# Changing a nanobody against a cyanobacterial response regulator

The target is a Cyanophyceae response regulator with a CheY-like receiver domain and a winged-helix DNA-binding domain.

Target sequence, possibly a single domain: MTVQLISAEQQVESLKSQNIKKVLLVEDNDANRMLLTDCLSFSGYKVKSLSDGSKFFSTVETFQPDLIVLDLKLPDIDGFFLLKEMQQRFDAAKIPVIIVSGLAFKSDCERAIGLGARRYFVKPVILTELTQAIEKELSCHQK

Starting nanobody, numbered sequentially rather than by an antibody scheme: QVQLVESGGGLVQPGRSLRLSCAASGYTLKYKYLAWYRQAPGKQRELVASIDFDGYPSYADSVKGRFTISRDNGKNTVYLQMNSLKPEDTAVYYCNVNYRDYWGQGTQVTVSS

Here is the predicted structure of the unmutated complex.
């Protein structure tokens, strides 16, 4: 009967946390990061944002995102490095990664997809297209 | 103090080769995305070639097959080997790190008869 001793409040909080999808956003531009965070939060996601790559892997471990939105242009590290390492270090979790970046070459898009990115958006991004892609990836991931 | 120093430019005849170097001091190029840009007089600066942290290169169509970007993390240096040079390659060449708005003086390449 020990399970029945768990408070109703603890049970409600557990269910709520399981239902809310978590998005990790990595974007170095302050205005873009604030805009995307606000947009995703209003869409019902729990959002954690980073302005560079220095805390990326520790944040994935502690926040346990359901999806990552990653800018390849970061001030401290090549975003392709984060993408490659993410897929190798967290492959069992199968966390989808969507890229939002200023496209320098077509081959950058091809490189990102080859490293396991699910989608690639060129800045400036249409926010409704991004949120639709996030919803689609989160629905497919649950299956 | 962080500095990017481009070198290796010069005046050459069409069909010849040059090797550009960009040495960084004050921070490491390892794990960075590196690129070469160029700017001809009266034109906007354009991306020529880039190379990711793992050595995967990308090229503008106008230089593909003629130019090769490479990196030597041990020397904290990025290179651009330019073969079969054409007059339209005449420009000031700049290296760039992680797409940041930070530029050195560049190195002039002039291809002329």

All structures and binding outcomes here are predicted, not measured.

1. Suppose S58N in CDR2 and R100S in CDR3 enter the starting nanobody, our first reference. What happens to binding? It is predicted to weaken sharply, so the reference stays. Binder S58 rests against target F105 and hydrogen-bonds to target S107, while binder R100 only grazes target P75. The mutant cannot be placed reliably. Disturbing the better-connected serine may be the larger cost, but the two changes are not separated.

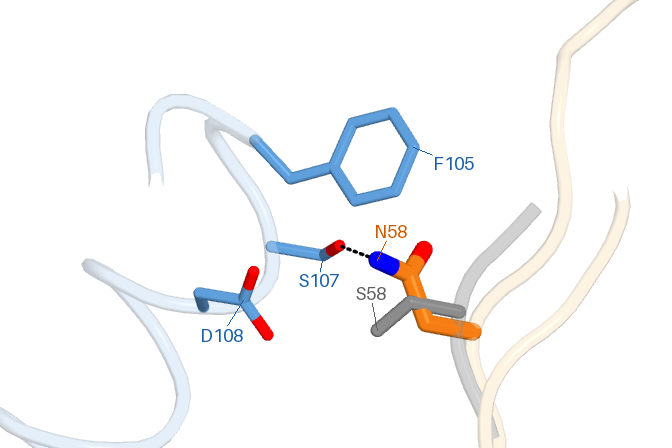
S58N beside target F105, S107 and D108, with the old side chain gray, the new one orange and target residues blue. In every panel, a dashed line is a polar contact in that particular model; the text goes by what most predictions agree on, which may be fewer bonds.

2. Is F53Y in CDR2 with Y99W in CDR3 an upgrade? No, it is a predicted downgrade, and both changes are dropped. Y53 keeps the phenylalanine's contacts with target D78, F80, F81 and K84, while W99 reaches beyond target K73 to L72 and L103. These contacts do not explain the loss: touching more residues need not help.

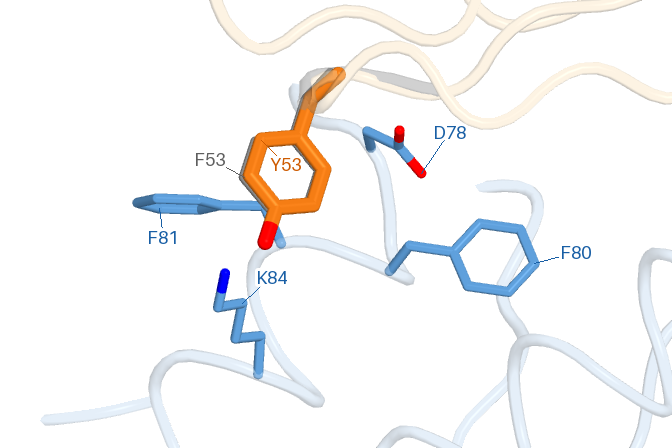
F53Y among target D78, F80, F81 and K84.

3. Would Y33R in CDR1 with S50H in CDR2 count as affinity-maturing? Yes, predicted affinity rises, and this mutant becomes the reference. Y33 lies against target D78 and F80 and hydrogen-bonds to target D108. R33 forms salt bridges with both aspartates and also reaches target L103. Where S50 makes only glancing contact, H50 sits against target L103, F105 and D108, hydrogen-bonding to the last. Charge pairing, fuller packing or both could account for the gain.

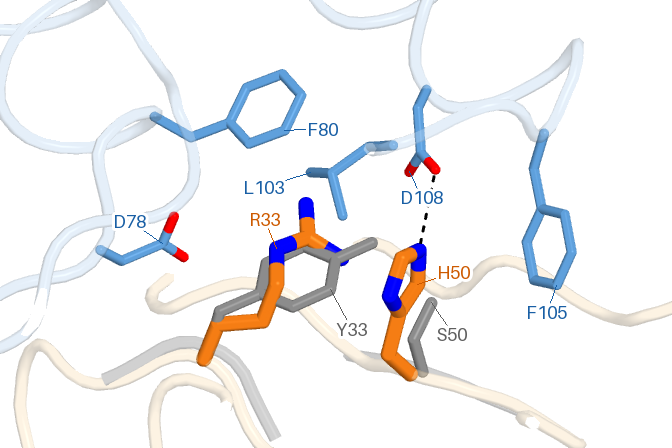
Y33R and S50H with target D78, F80, L103, F105 and D108.

4. Which tag fits S58F with N98V: better, worse or tie? Worse, by a wide predicted margin, so the reference holds. There, S58 hydrogen-bonds to target S107 and D108, and N98 in CDR3 to the backbone of target L74 and I77. The mutant has no trustworthy modelled position. Neither new side chain can form hydrogen bonds, which plausibly contributes.

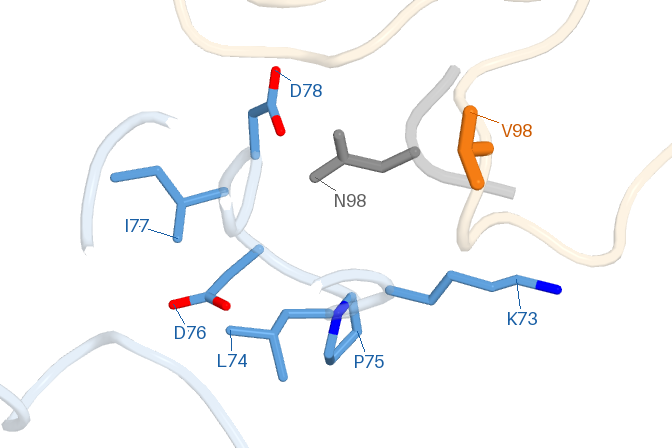
N98V, laid onto the reference pose, beside target residues K73 through D78.

5. Gain, loss or no change from Y31W in CDR1 with D52N in CDR2? Essentially no change is predicted, and neither is kept. W31 preserves the backbone bond to target D78 and the contact with target F81. N52 removes a negative charge near target D78 and hydrogen-bonds to it, but the salt bridge to target R111 becomes a hydrogen bond. Binder R33 also loses its bridge to target D78 and its packing against target F80 and L103. Benefits and costs may cancel.

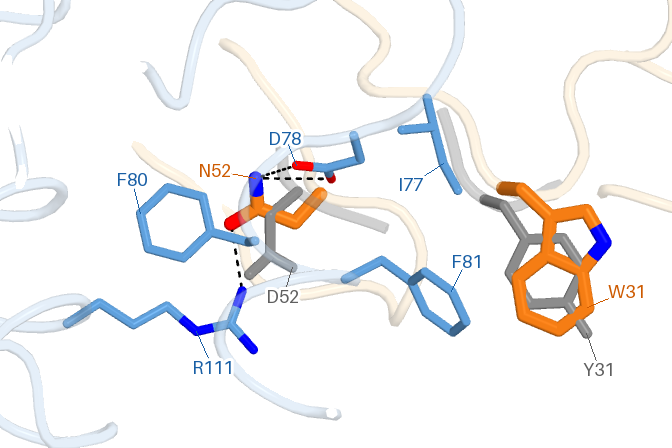
D52N and Y31W with target I77, D78, F80, F81 and R111.

6. Would I regret ordering R33N with Y99F? No, predicted binding improves, making this the reference. N33 hydrogen-bonds to target D78 but gives up both of arginine's salt bridges. F99 keeps the contacts with target K73 and L103, so the hydroxyl appears dispensable. Binder H50, S58 and N98 also lose contacts, with target L103, F105 and L74 respectively. The contacts do not explain the gain, though burying less charge may cost less in shed water.

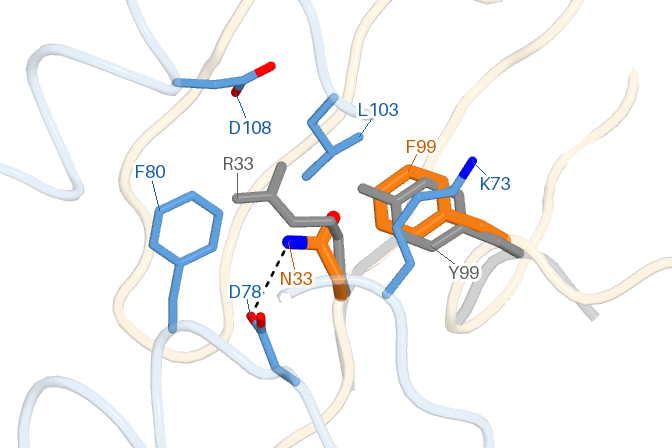
R33N and Y99F with target K73, D78, F80, L103 and D108.

7. Suppose N33D and S58R are introduced. How does binding respond? It is expected to fall steeply, and the reference stands. No dependable complex emerges. D33 would put a negative charge beside target D78, asparagine's hydrogen-bond partner, and R58 would put a long side chain where serine bonds to target S107 and D108. Repulsion and crowding are both plausible.

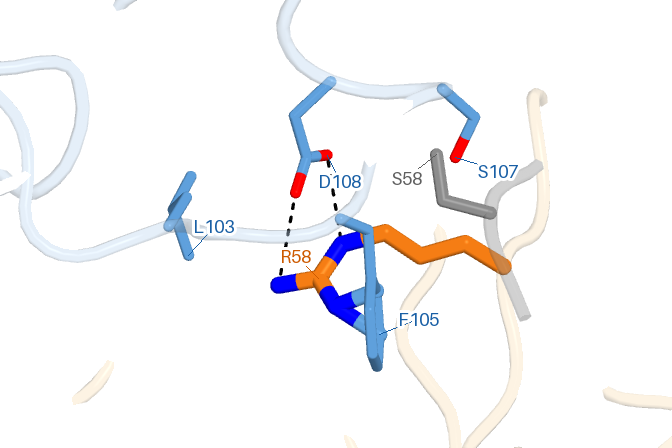
S58R near target L103, F105, S107 and D108.

8. Is Y31L in CDR1 with Y59N in CDR2 an upgrade? Yes, a predicted upgrade, and both changes join the reference. Like tyrosine, L31 bonds backbone to backbone with target D78 and leans on target F81. Binder position 59 only brushes target F105 and S107, before and after. Binder H50 gains packing against target D108, suggesting a subtle resettling, but neither change can be credited alone.

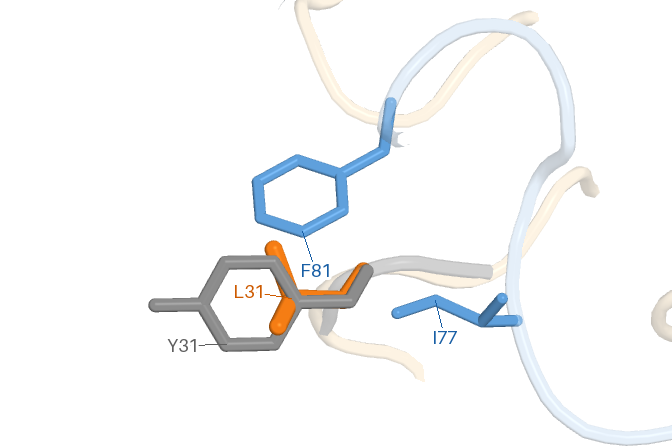
Y31L beside target I77 and F81.

9. Would K32R in CDR1 with F53V mature affinity? No, predicted affinity erodes badly, and the mutant is set aside. R32 replaces packing against target D76 with a hydrogen bond to its backbone. V53 retains target D78 and F81 but no longer reaches target F80 or K84. Elsewhere, binder H50 picks up target F80, and binder N98 loses a bond to the backbone of target P75. Removing the aromatic ring seems the likeliest cost.

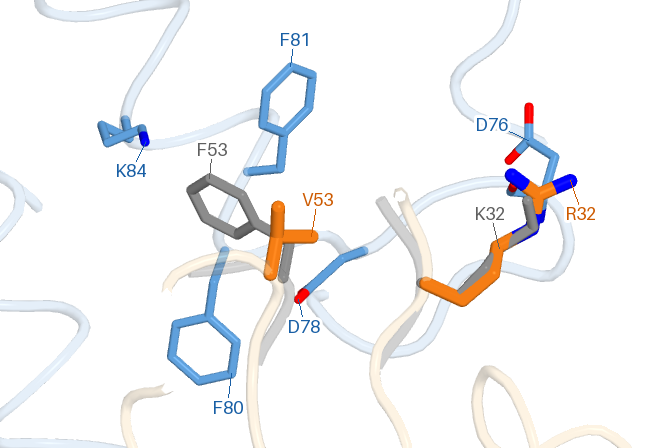
F53V and K32R with target D76, D78, F80, F81 and K84.

10. Better, worse or tie for F53L with N59Y? Far worse, as modelled, so neither carries forward. Y59 restores the original residue and remains peripheral. L53, like valine, loses target F80 and K84, and binder D52 also parts from target F80. The repeated pattern suggests that hydrophobicity alone is insufficient, and that this patch favors a broad, flat ring.

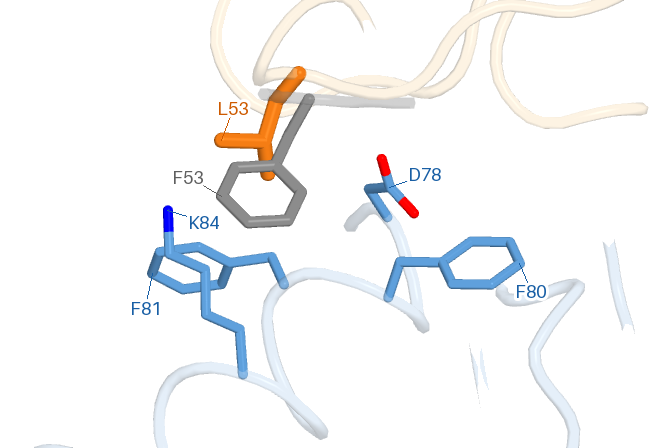
F53L among target D78, F80, F81 and K84.

11. Gain, loss or no change from D52Y with Y56F, both in CDR2? A predicted loss, leaving the reference in place. Y52 contacts target F80 and R111 and hydrogen-bonds to target D108, but forfeits aspartate's salt bridge to that arginine. F56 lies against target R111 just as tyrosine does. The missing bridge may matter, although mutant 5 loses it without a net penalty, so added bulk or the lost Y56 hydroxyl could contribute.

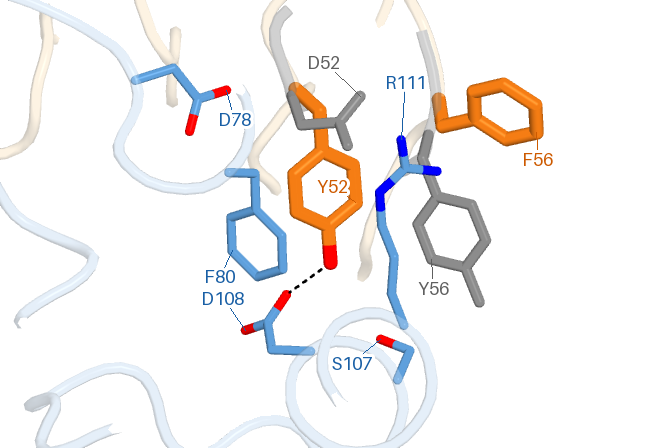
D52Y and Y56F with target D78, F80, S107, D108 and R111.

12. Would I regret ordering D52E with N98S? Probably, since computed binding is much worse, and the reference remains. The mutant's placement is too uncertain to give contacts. Glutamate keeps the charge but may be too long to sit as D52 does among target D78, F80 and R111. Serine may be too short to reproduce N98's bond to the backbone of target P75.

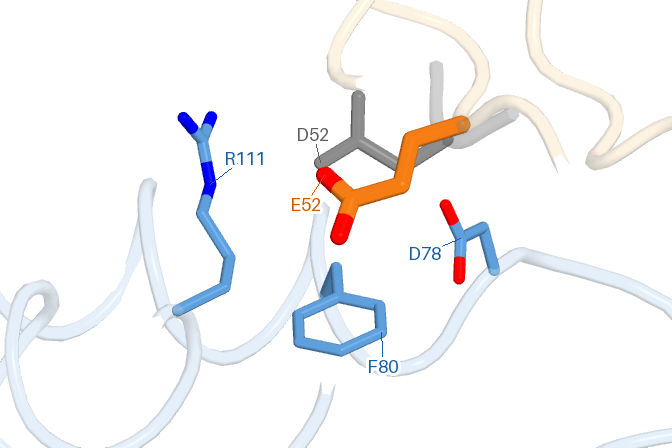
D52E near target D78, F80 and R111.

13. Suppose F53H and Y56H are made together. What happens to binding? It is predicted to weaken, so both are discarded. H56 still rests on target R111. H53 keeps target D78, F80 and F81, adding hydrogen bonds to D78 and the F81 backbone, but loses target K84. Binder N98 also loses its bond to target P75. A smaller, polar ring may only partly replace phenylalanine's packing.

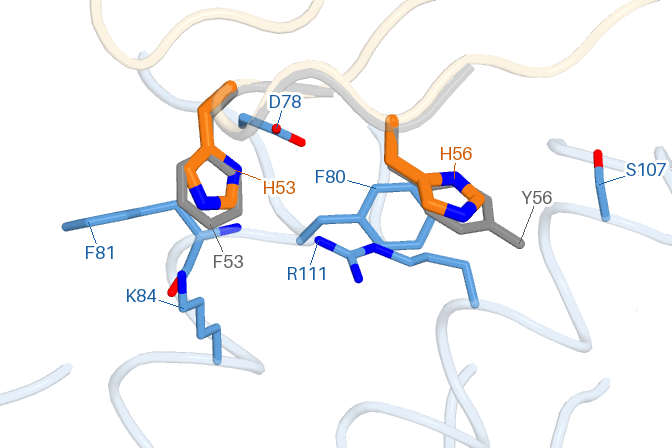
F53H and Y56H with target D78, F80, F81, K84 and R111.

14. Is H50N with S58K an upgrade? No, it is a severe predicted downgrade, and the reference is retained. No credible binding arrangement is found. N50 removes the ring that lies against target L103, F105 and D108, while K58 replaces the serine bonded to target S107 and D108. A nearby aspartate might seem to invite lysine, but there may be too little room.

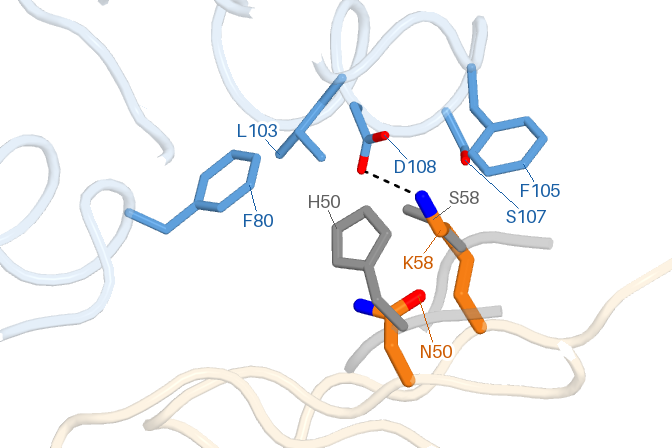
S58K and H50N with target F80, L103, F105, S107 and D108.

15. Would K32Q with N59V be affinity-maturing? No, predicted affinity stays about flat, and the reference is unchanged. Q32 trades packing against target D76 for a hydrogen bond to its backbone, and V59, like asparagine, merely skims target F105 and S107. Both positions appear fairly tolerant.

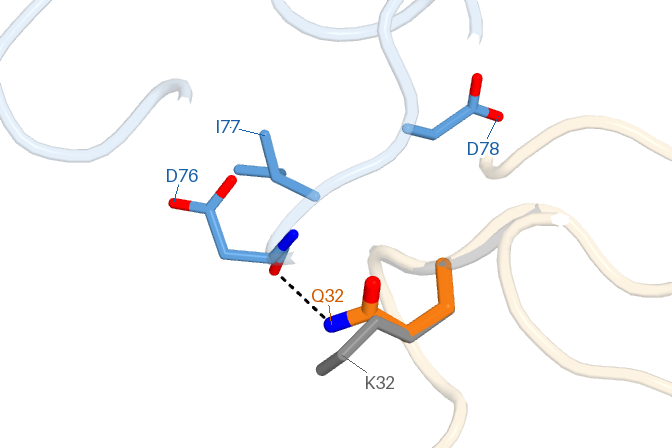
K32Q beside target D76, I77 and D78.

The best design is mutant 8, which carries Y31L, Y33N, S50H, Y59N and Y99F relative to the start. It is predicted to bind far better than the starting nanobody, with a confidently modelled interface.

Final sequence: QVQLVESGGGLVQPGRSLRLSCAASGYTLKLKNLAWYRQAPGKQRELVAHIDFDGYPSNADSVKGRFTISRDNGKNTVYLQMNSLKPEDTAVYYCNVNFRDYWGQGTQVTVSS

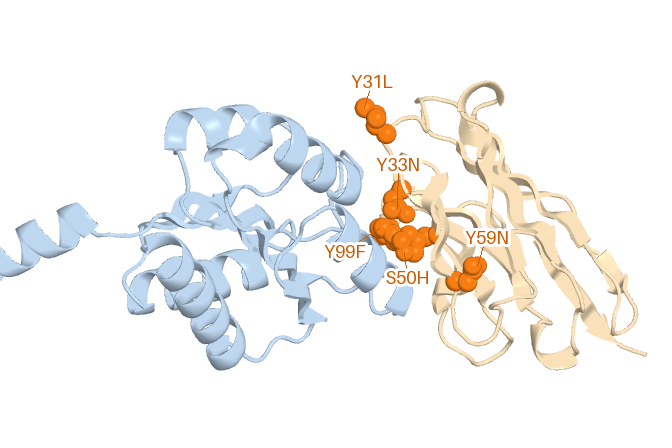
The final complex, with the target pale blue, the binder pale orange and side chains that differ from the start as orange spheres.

Because the changes come in pairs, preferences at single positions are inferences. The predictions favor phenylalanine at binder position 53, spread across target D78, F80, F81 and K84, and histidine at 50 against target L103, F105 and D108. Around these rings they favor compact, neutral hydrogen-bonders: N33 for target D78, S58 for target S107 and D108, and N98 for the target's loop backbone. Binder D52 and D54 supply negative charge for target R111, with D54 also pairing with target K84. Binder L31, Y56 and F99 add packing, as do framework L47 and A60 against target F105.

The predictions argue against aliphatic or more polar replacements for binder F53, an acid at 33, longer side chains at 52, and giving up N98. They also favor keeping position 58 small, since every mutant that enlarges this serine loses a reliable fit to the target.